Editing a minibinder against a DVUA0089 family protein

The starting design is a helical minibinder of 72 residues, set against a DVUA0089 family protein from Roseateles, or possibly one domain of it. Every structure and outcome here is computed, with no measured affinity behind it.

Target sequence: MKATIWAAMALASLGLGIAQGPAQAATQSFQGDFSLDDELFSTSVWLSQDDQLSVQSFSFAGGQNALGQQIAAGGFAPVLALFSAGGELLQLARGSAGACGDPSSPDPASGFCWDAHFSMALPAGHYTLVLSQDGNEPLGSLLSDGYSQTGIPDYTGLAYLGQPGQHFVQVDASQRSGHWAFDMQAASVPEPASALLMLLGSAALIARRRRHLEQA

Starting binder: DEEEEFREAFEEFFEELREVPPDSEEAKELLREFEREHPEAFEPELFRRFPGLAPFMSMLMEFKRFLEQANQ

Structure prediction before any mutation:
Amino acid sequence: MKATIWAAMALASLGLGIAQGPAQAATQSFQGDFSLDDELFSTSVWLSQDDQLSVQSFSFAGGQNALGQQIAAGGFAPVLALFSAGGELLQLARGSAGACGDPSSPDPASGFCWDAHFSMALPAGHYTLVLSQDGNEPLGSLLSDGYSQTGIPDYTGLAYLGQPGQHFVQVDASQRSGHWAFDMQAASVPEPASALLMLLGSAALIARRRRHLEQA
Amino acid sequence: DEEEEFREAFEEFFEELREVPPDSEEAKELLREFEREHPEAFEPELFRRFPGLAPFMSMLMEFKRFLEQANQ
Repeated sequence: MKATIWAAMALASLGLGIAQGPAQAATQSFQGDFSLDDELFSTSVWLSQDDQLSVQSFSFAGGQNALGQQIAAGGFAPVLALFSAGGELLQLARGSAGACGDPSSPDPASGFCWDAHFSMALPAGHYTLVLSQDGNEPLGSLLSDGYSQTGIPDYTGLAYLGQPGQHFVQVDASQRSGHWAFDMQAASVPEPASALLMLLGSAALIARRRRHLEQA
Repeated sequence: DEEEEFREAFEEFFEELREVPPDSEEAKELLREFEREHPEAFEPELFRRFPGLAPFMSMLMEFKRFLEQANQ
């Protein structure tokens, strides 16, 4: 009789102990390869609450992402654009014209600070983050307005070398690769204890959603 | 037509630019001369009138930013 009561209390305590972990800022690491100058990478961003969204590229200067992966320097200079759920441009970020400031690092070959980053407070909602190559930018205030280089897959080779079929030529005429990488992080606020049981249920649903997103 | 005249002006500018070092005083002078001859190429209104020029205007502004960085 005492052992059964203790076992039940121990199970309840373990459940509460597991659920007491702090809510963590979720950092997602992305990387890939463009083959053509006019390619875009886009991803959905869902903020379940008002958060500080931070995005940092490693495409140009390389570095270590939040997964501990080493990103080699030598990719193209990226542009980051954030759009609202209605498709309105909220942020446009590119490399620095001057010295690097946190979180940016100088490119080991050139010393240039051409990785893009931004940080901004955003209300809960759905957003779209788009990465492009420098020189390929939103045409207007709407995502539906398109990008400036669409349909010109060798625009850097044409502009900087006069050579069709060349790609990832930077404004200083240097040759780069199509490799890109960035981290995206939303700050989280710890939940009250009374919301703890709802968090456990939501975590199970989120785990199912993560498997679904990986298949997309 | 007017759009084609601008396109030819942009093409000539980039042809001349490729003949000099990209961070040189010659490149800076070419940009200044282009701005004097075609001040409307630096205004958003031209791209709204002629969306087909947006690729050139984006590259022009990128090069302008690069040259301004080199002056620092």

The binder's fourth helix lies across a largely loop-built surface, from the target's S148 and Q149, past the acidic D134 and E137, to W114. From the first helix, binder R18 hydrogen-bonds to the backbone of target L158 and A159. Binder P22 touches target D172, and binder F47 touches target L139. Edits always refer to the binder, and each design is compared with the working design, the best so far.

1. Would you expect R18→A/F47→Y/E62→L to destabilise the complex? Yes, severe destabilisation is predicted, and the starting design stays. No reliable placement emerges for the binder. Alanine cannot make R18's hydrogen bonds, but the contacts of F47 with target L139 and of E62 with target D134 and V171 are also at stake, so no single edit can be blamed.

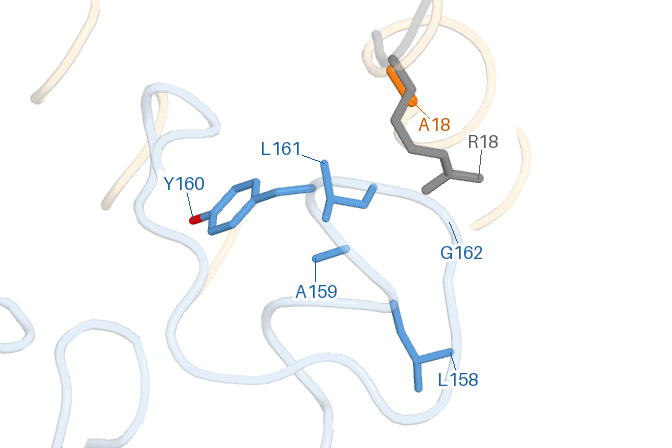
R18→A, overlaid on the earlier pose beside target L158 to G162, with the old side chain gray, the new one orange and target residues blue. In every panel, a dashed line is a polar contact in that particular model; some don't hold up in repeat predictions, and the text doesn't count them.

2. Is a colleague right that D23→G/M59→L/E62→K binds more poorly? No, it is predicted to bind more strongly and becomes the working design. In helix 4, K62 keeps the contacts with target D134 and V171 while removing a like-charge pairing with D134, which plausibly helps. L59 retains only Y155 of methionine's target partners, and binder S58 gains hydrogen bonds to target Q149 and the G135 backbone. Loop position 23 has no lasting target contact either way.

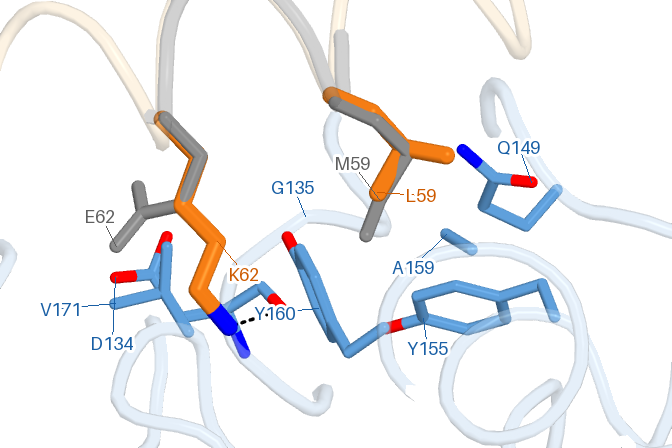
M59→L and E62→K, with target D134, G135, Y155 and V171 among the residues drawn.

3. Is it true that S58→L/L59→V would impair recognition of the target? True, predicted recognition is far worse, and the edits are dropped. The binding arrangement becomes uncertain. Leucine lacks the hydroxyl that lets S58 bond to target G135, S148 and Q149, while valine is shorter and less suited to a helix than the leucine touching target Y155. Either could matter.

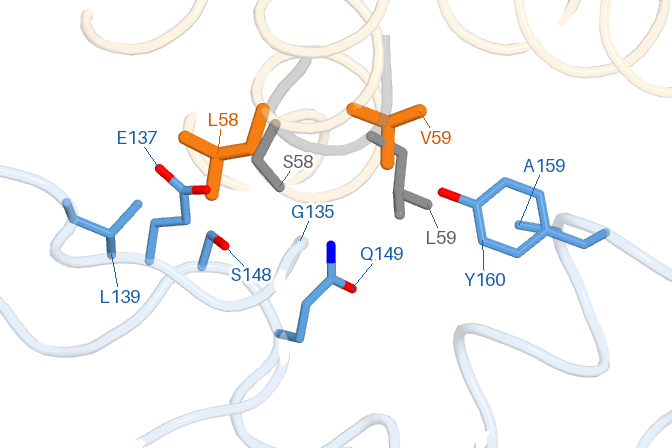
S58→L and L59→V, overlaid on the earlier pose near target G135, S148, Q149 and Y160.

4. Would P55→L/R65→F/F66→T compromise the binder's hold? Yes, the predicted hold is much weaker, so the working design stands. No dependable pose is found. The edits remove the proline against target I152, the arginine forming salt bridges with target D134 and E137, and the ring against target W114, V171 and D172. Their separate costs are unknown.

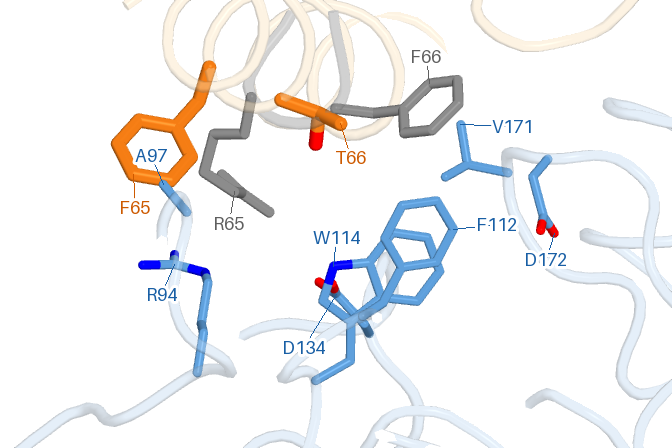
R65→F and F66→T, overlaid on the earlier pose near target R94, W114, D134 and V171.

5. Is binding tighter, looser or the same with R18→M/F66→V? Much looser, by prediction, and neither edit is kept. The binder finds no settled position. Methionine is long but lacks arginine's hydrogen-bond donors, and valine probably cannot fill the space F66 occupies beside target W114 and V171.

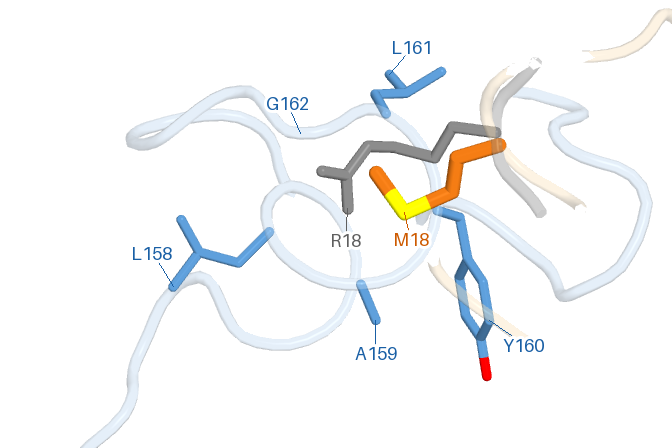
R18→M beside target L158 to G162.

6. Should P22→S/S58→E destabilise the complex? Yes, the modelled complex is far less stable, and the design is set aside. S22, in a loop, still touches target D172. E58 touches target S148 but loses serine's hydrogen bonds and brings a negative charge close to target E137. That repulsion is the more visible explanation, though losing proline may also loosen the loop.

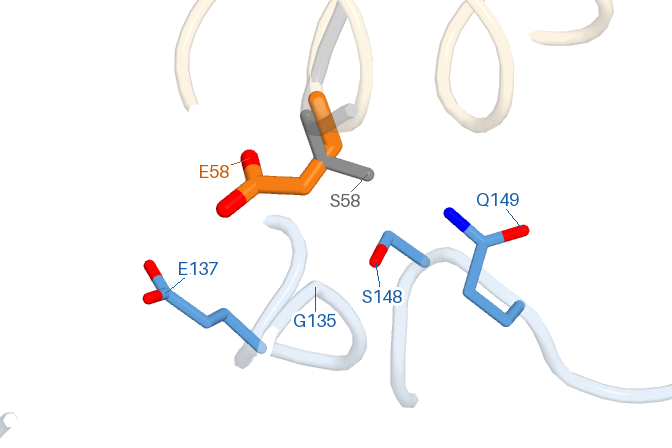
S58→E with target G135, E137, S148 and Q149.

7. Does K62→E/F66→V/Q72→N bind more poorly, as a colleague suspects? Yes, far more poorly in the prediction, and it is not adopted. No trustworthy pose results. E62 restores an acid to the position beside target D134, and V66 again removes the aromatic ring. Terminal Q72 only grazes target A97 and G98, so the other edits seem likelier causes.

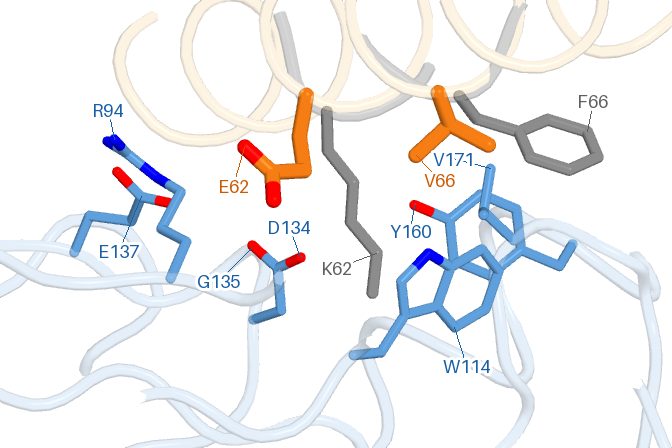
K62→E and F66→V, overlaid on the earlier pose near target W114, D134, E137 and V171.

8. True or false, F14→R/Q69→R would impair recognition? True, a large impairment is predicted, and the working design remains. The binder's placement is unresolved. Q69 touches target A97 and hydrogen-bonds to target W114, where arginine may be too long. F14 has no regular target contact, but a charge there could disturb the binder's own fold.

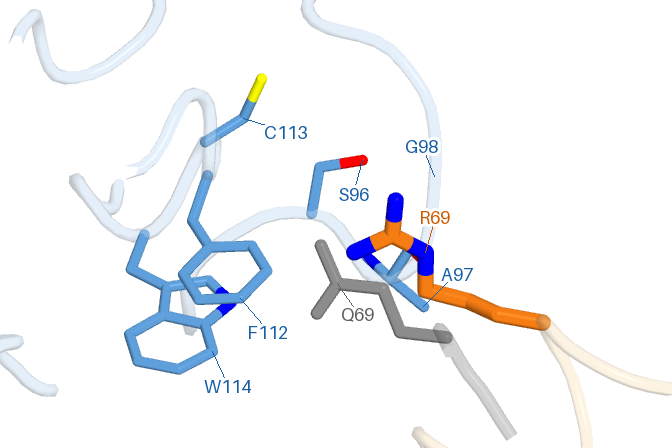
Q69→R, overlaid on the earlier pose near target A97, F112 and W114.

9. Is P55→H/Q69→R likely to weaken the hold on the target? Yes, the computed hold is far weaker, and both edits are discarded. H55 keeps the backbone hydrogen bond to target Q149 and the contact with I152, but nearby binder S58 loses its bonds to target G135 and Q149. R69 still meets target A97 and W114, without the hydrogen bond. These modest shifts do not fully explain so large a drop.

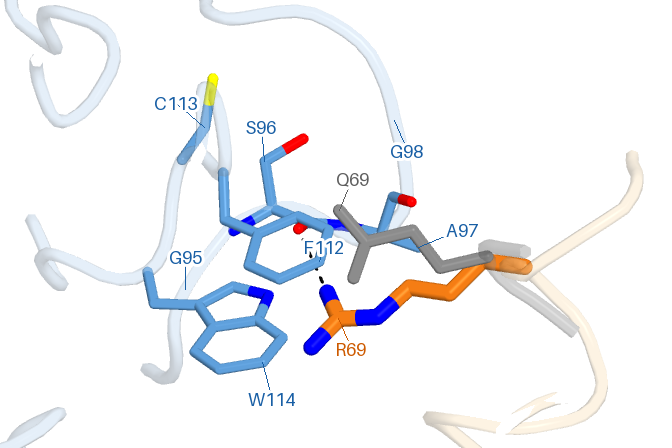
Q69→R with target A97, F112 and W114 among the residues drawn.

10. What is the verdict on R18→H/A54→Y/Q69→Y, tighter, looser or unchanged? Predicted binding is much looser, so nothing carries forward. No convincing arrangement appears. Histidine probably cannot reach the target backbone as R18 does. Tyrosine adds bulk both at 54, where alanine just brushes target L139 and S148, and at 69 beside target W114, so crowding is also possible.

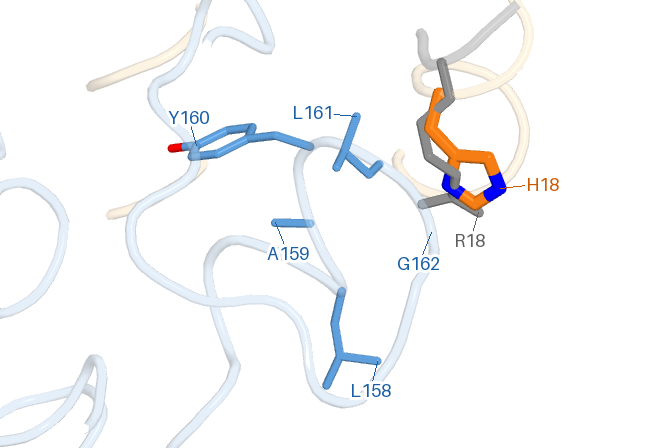
R18→H beside target L158 to G162.

11. Would you expect a less stable complex from F14→L/R18→A? Yes, far less stable in the modelling, and the working design holds. The pose is again uncertain. Both edits lie in helix 1, but only R18 has steady target contacts. This points toward the loss of its grip on target L158 to G162, although L14 could alter the binder's internal packing.

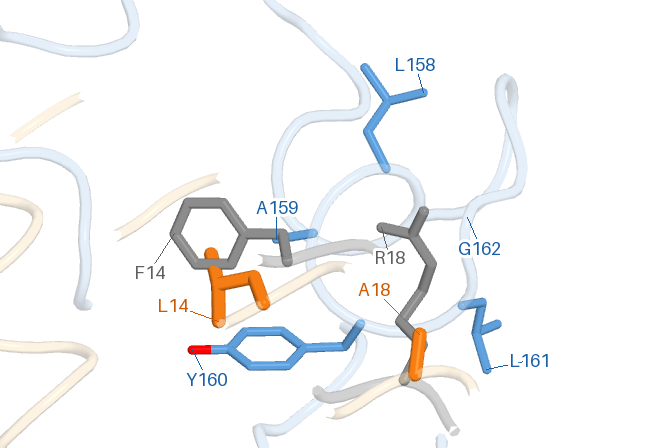
F14→L and R18→A with target L158 to G162.

12. A colleague thinks L30→I/Q69→A/A70→L binds more poorly; is that so? No, stronger binding is predicted, and this becomes the working design. A69 gives up the hydrogen bond to target W114 but touches A97, F112 and W114. L70, just beyond helix 4, reaches target F112, which alanine did not. Nonpolar contact with these rings may explain the gain, which comes even though binder S58 loses its bonds to target G135 and Q149. Position 30, in helix 2, makes no steady target contact.

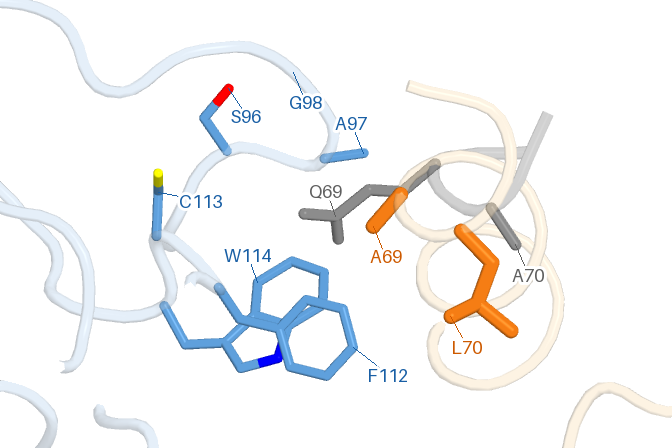
Q69→A and A70→L near target A97, F112 and W114.

13. Is it fair to say that F56→Y/L70→V would impair recognition? No, recognition is predicted to improve, and both edits enter the working design. V70 keeps the contact with target F112, while position 56 in helix 4 has no stable target contact before or after. Binder S58 regains its bonds to target G135 and Q149, and binder F63 meets target Y160, though binder A69 leaves F112. A small reseating of the helix may be responsible, but neither edit is tested alone.

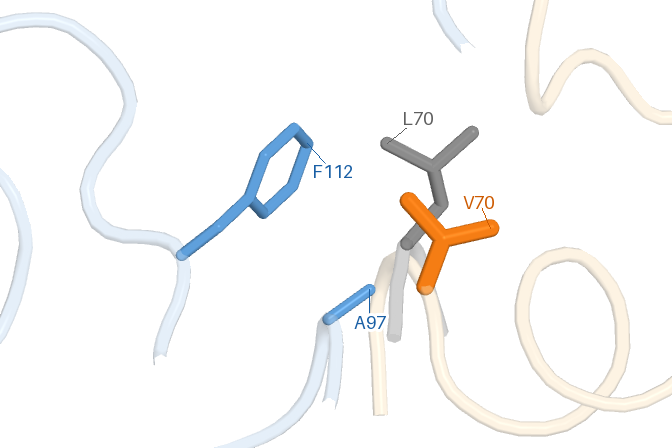
L70→V with target A97 and F112.

14. Might R18→F/R65→Y/F66→I compromise the hold? Yes, the predicted hold is drastically weaker, and the edits are left behind. The binder cannot be placed with confidence. The rings at 18 and 65 cannot reproduce arginine's bonds to the target backbone or its salt bridges with target D134 and E137. Isoleucine also offers less surface than F66, which by now touches target A97 and F112 as well.

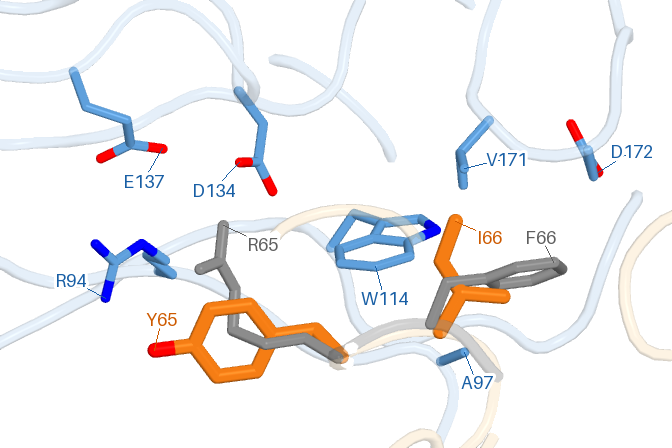
R65→Y and F66→I, overlaid on the earlier pose near target R94, W114, D134 and E137.

15. Does R18→Y/R65→M make binding tighter, looser or no different? Far looser, the prediction says, and the working design is unchanged. Y18 touches target L161 and G162 but makes no backbone hydrogen bonds. M65 still touches target R94 and removes the like-charge pairing there, yet forfeits the salt bridges. Binder L59, F66 and V70 also lose contact with target A159, W114 and F112, respectively. The arginines' polar bonds may help seat the whole interface.

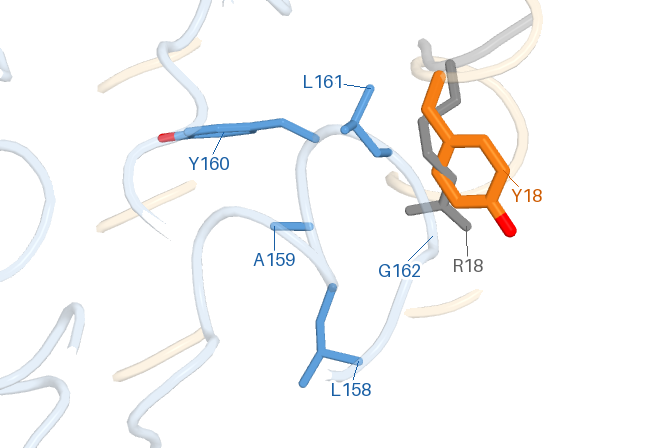
R18→Y beside target L158 to G162.

The best overall is design 13, carrying D23→G/L30→I/F56→Y/M59→L/E62→K/Q69→A/A70→V relative to the start. It is predicted to bind far better than the starting design, with a confidently modelled interface.

Final binder: DEEEEFREAFEEFFEELREVPPGSEEAKEILREFEREHPEAFEPELFRRFPGLAPYMSLLMKFKRFLEAVNQ

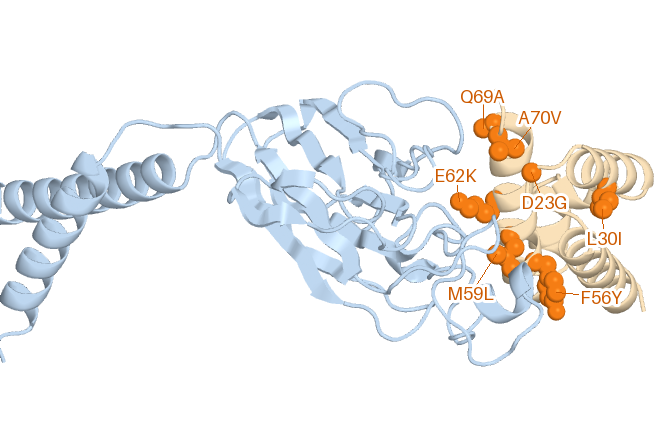
The final complex, with the target pale blue, the binder pale orange and side chains that differ from the start as orange spheres.

What does this target want from a binder? Because edits always come in groups, each preference is an inference. The predictions favor arginine at binder position 18, bonding to the backbone of target L158 and A159, and positive side chains at 62 and 65, facing target D134 and E137. In the final design both K62 and R65 form salt bridges with D134. They also favor a small hydroxyl at 58, near target G135, S148 and Q149, with proline retained at 55.

Nonpolar side chains carry most of the rest. The favored set is leucine at binder position 59 against target Y155, A159 and Y160, phenylalanine at 63 against Y160 and V171, and phenylalanine at 66 among F112, W114 and V171. Alanine at 69 and valine at 70 suit target A97 and F112. The predictions argue against replacing either interface arginine, shrinking F66, placing acids at 58 or 62, and putting arginine or tyrosine at 69.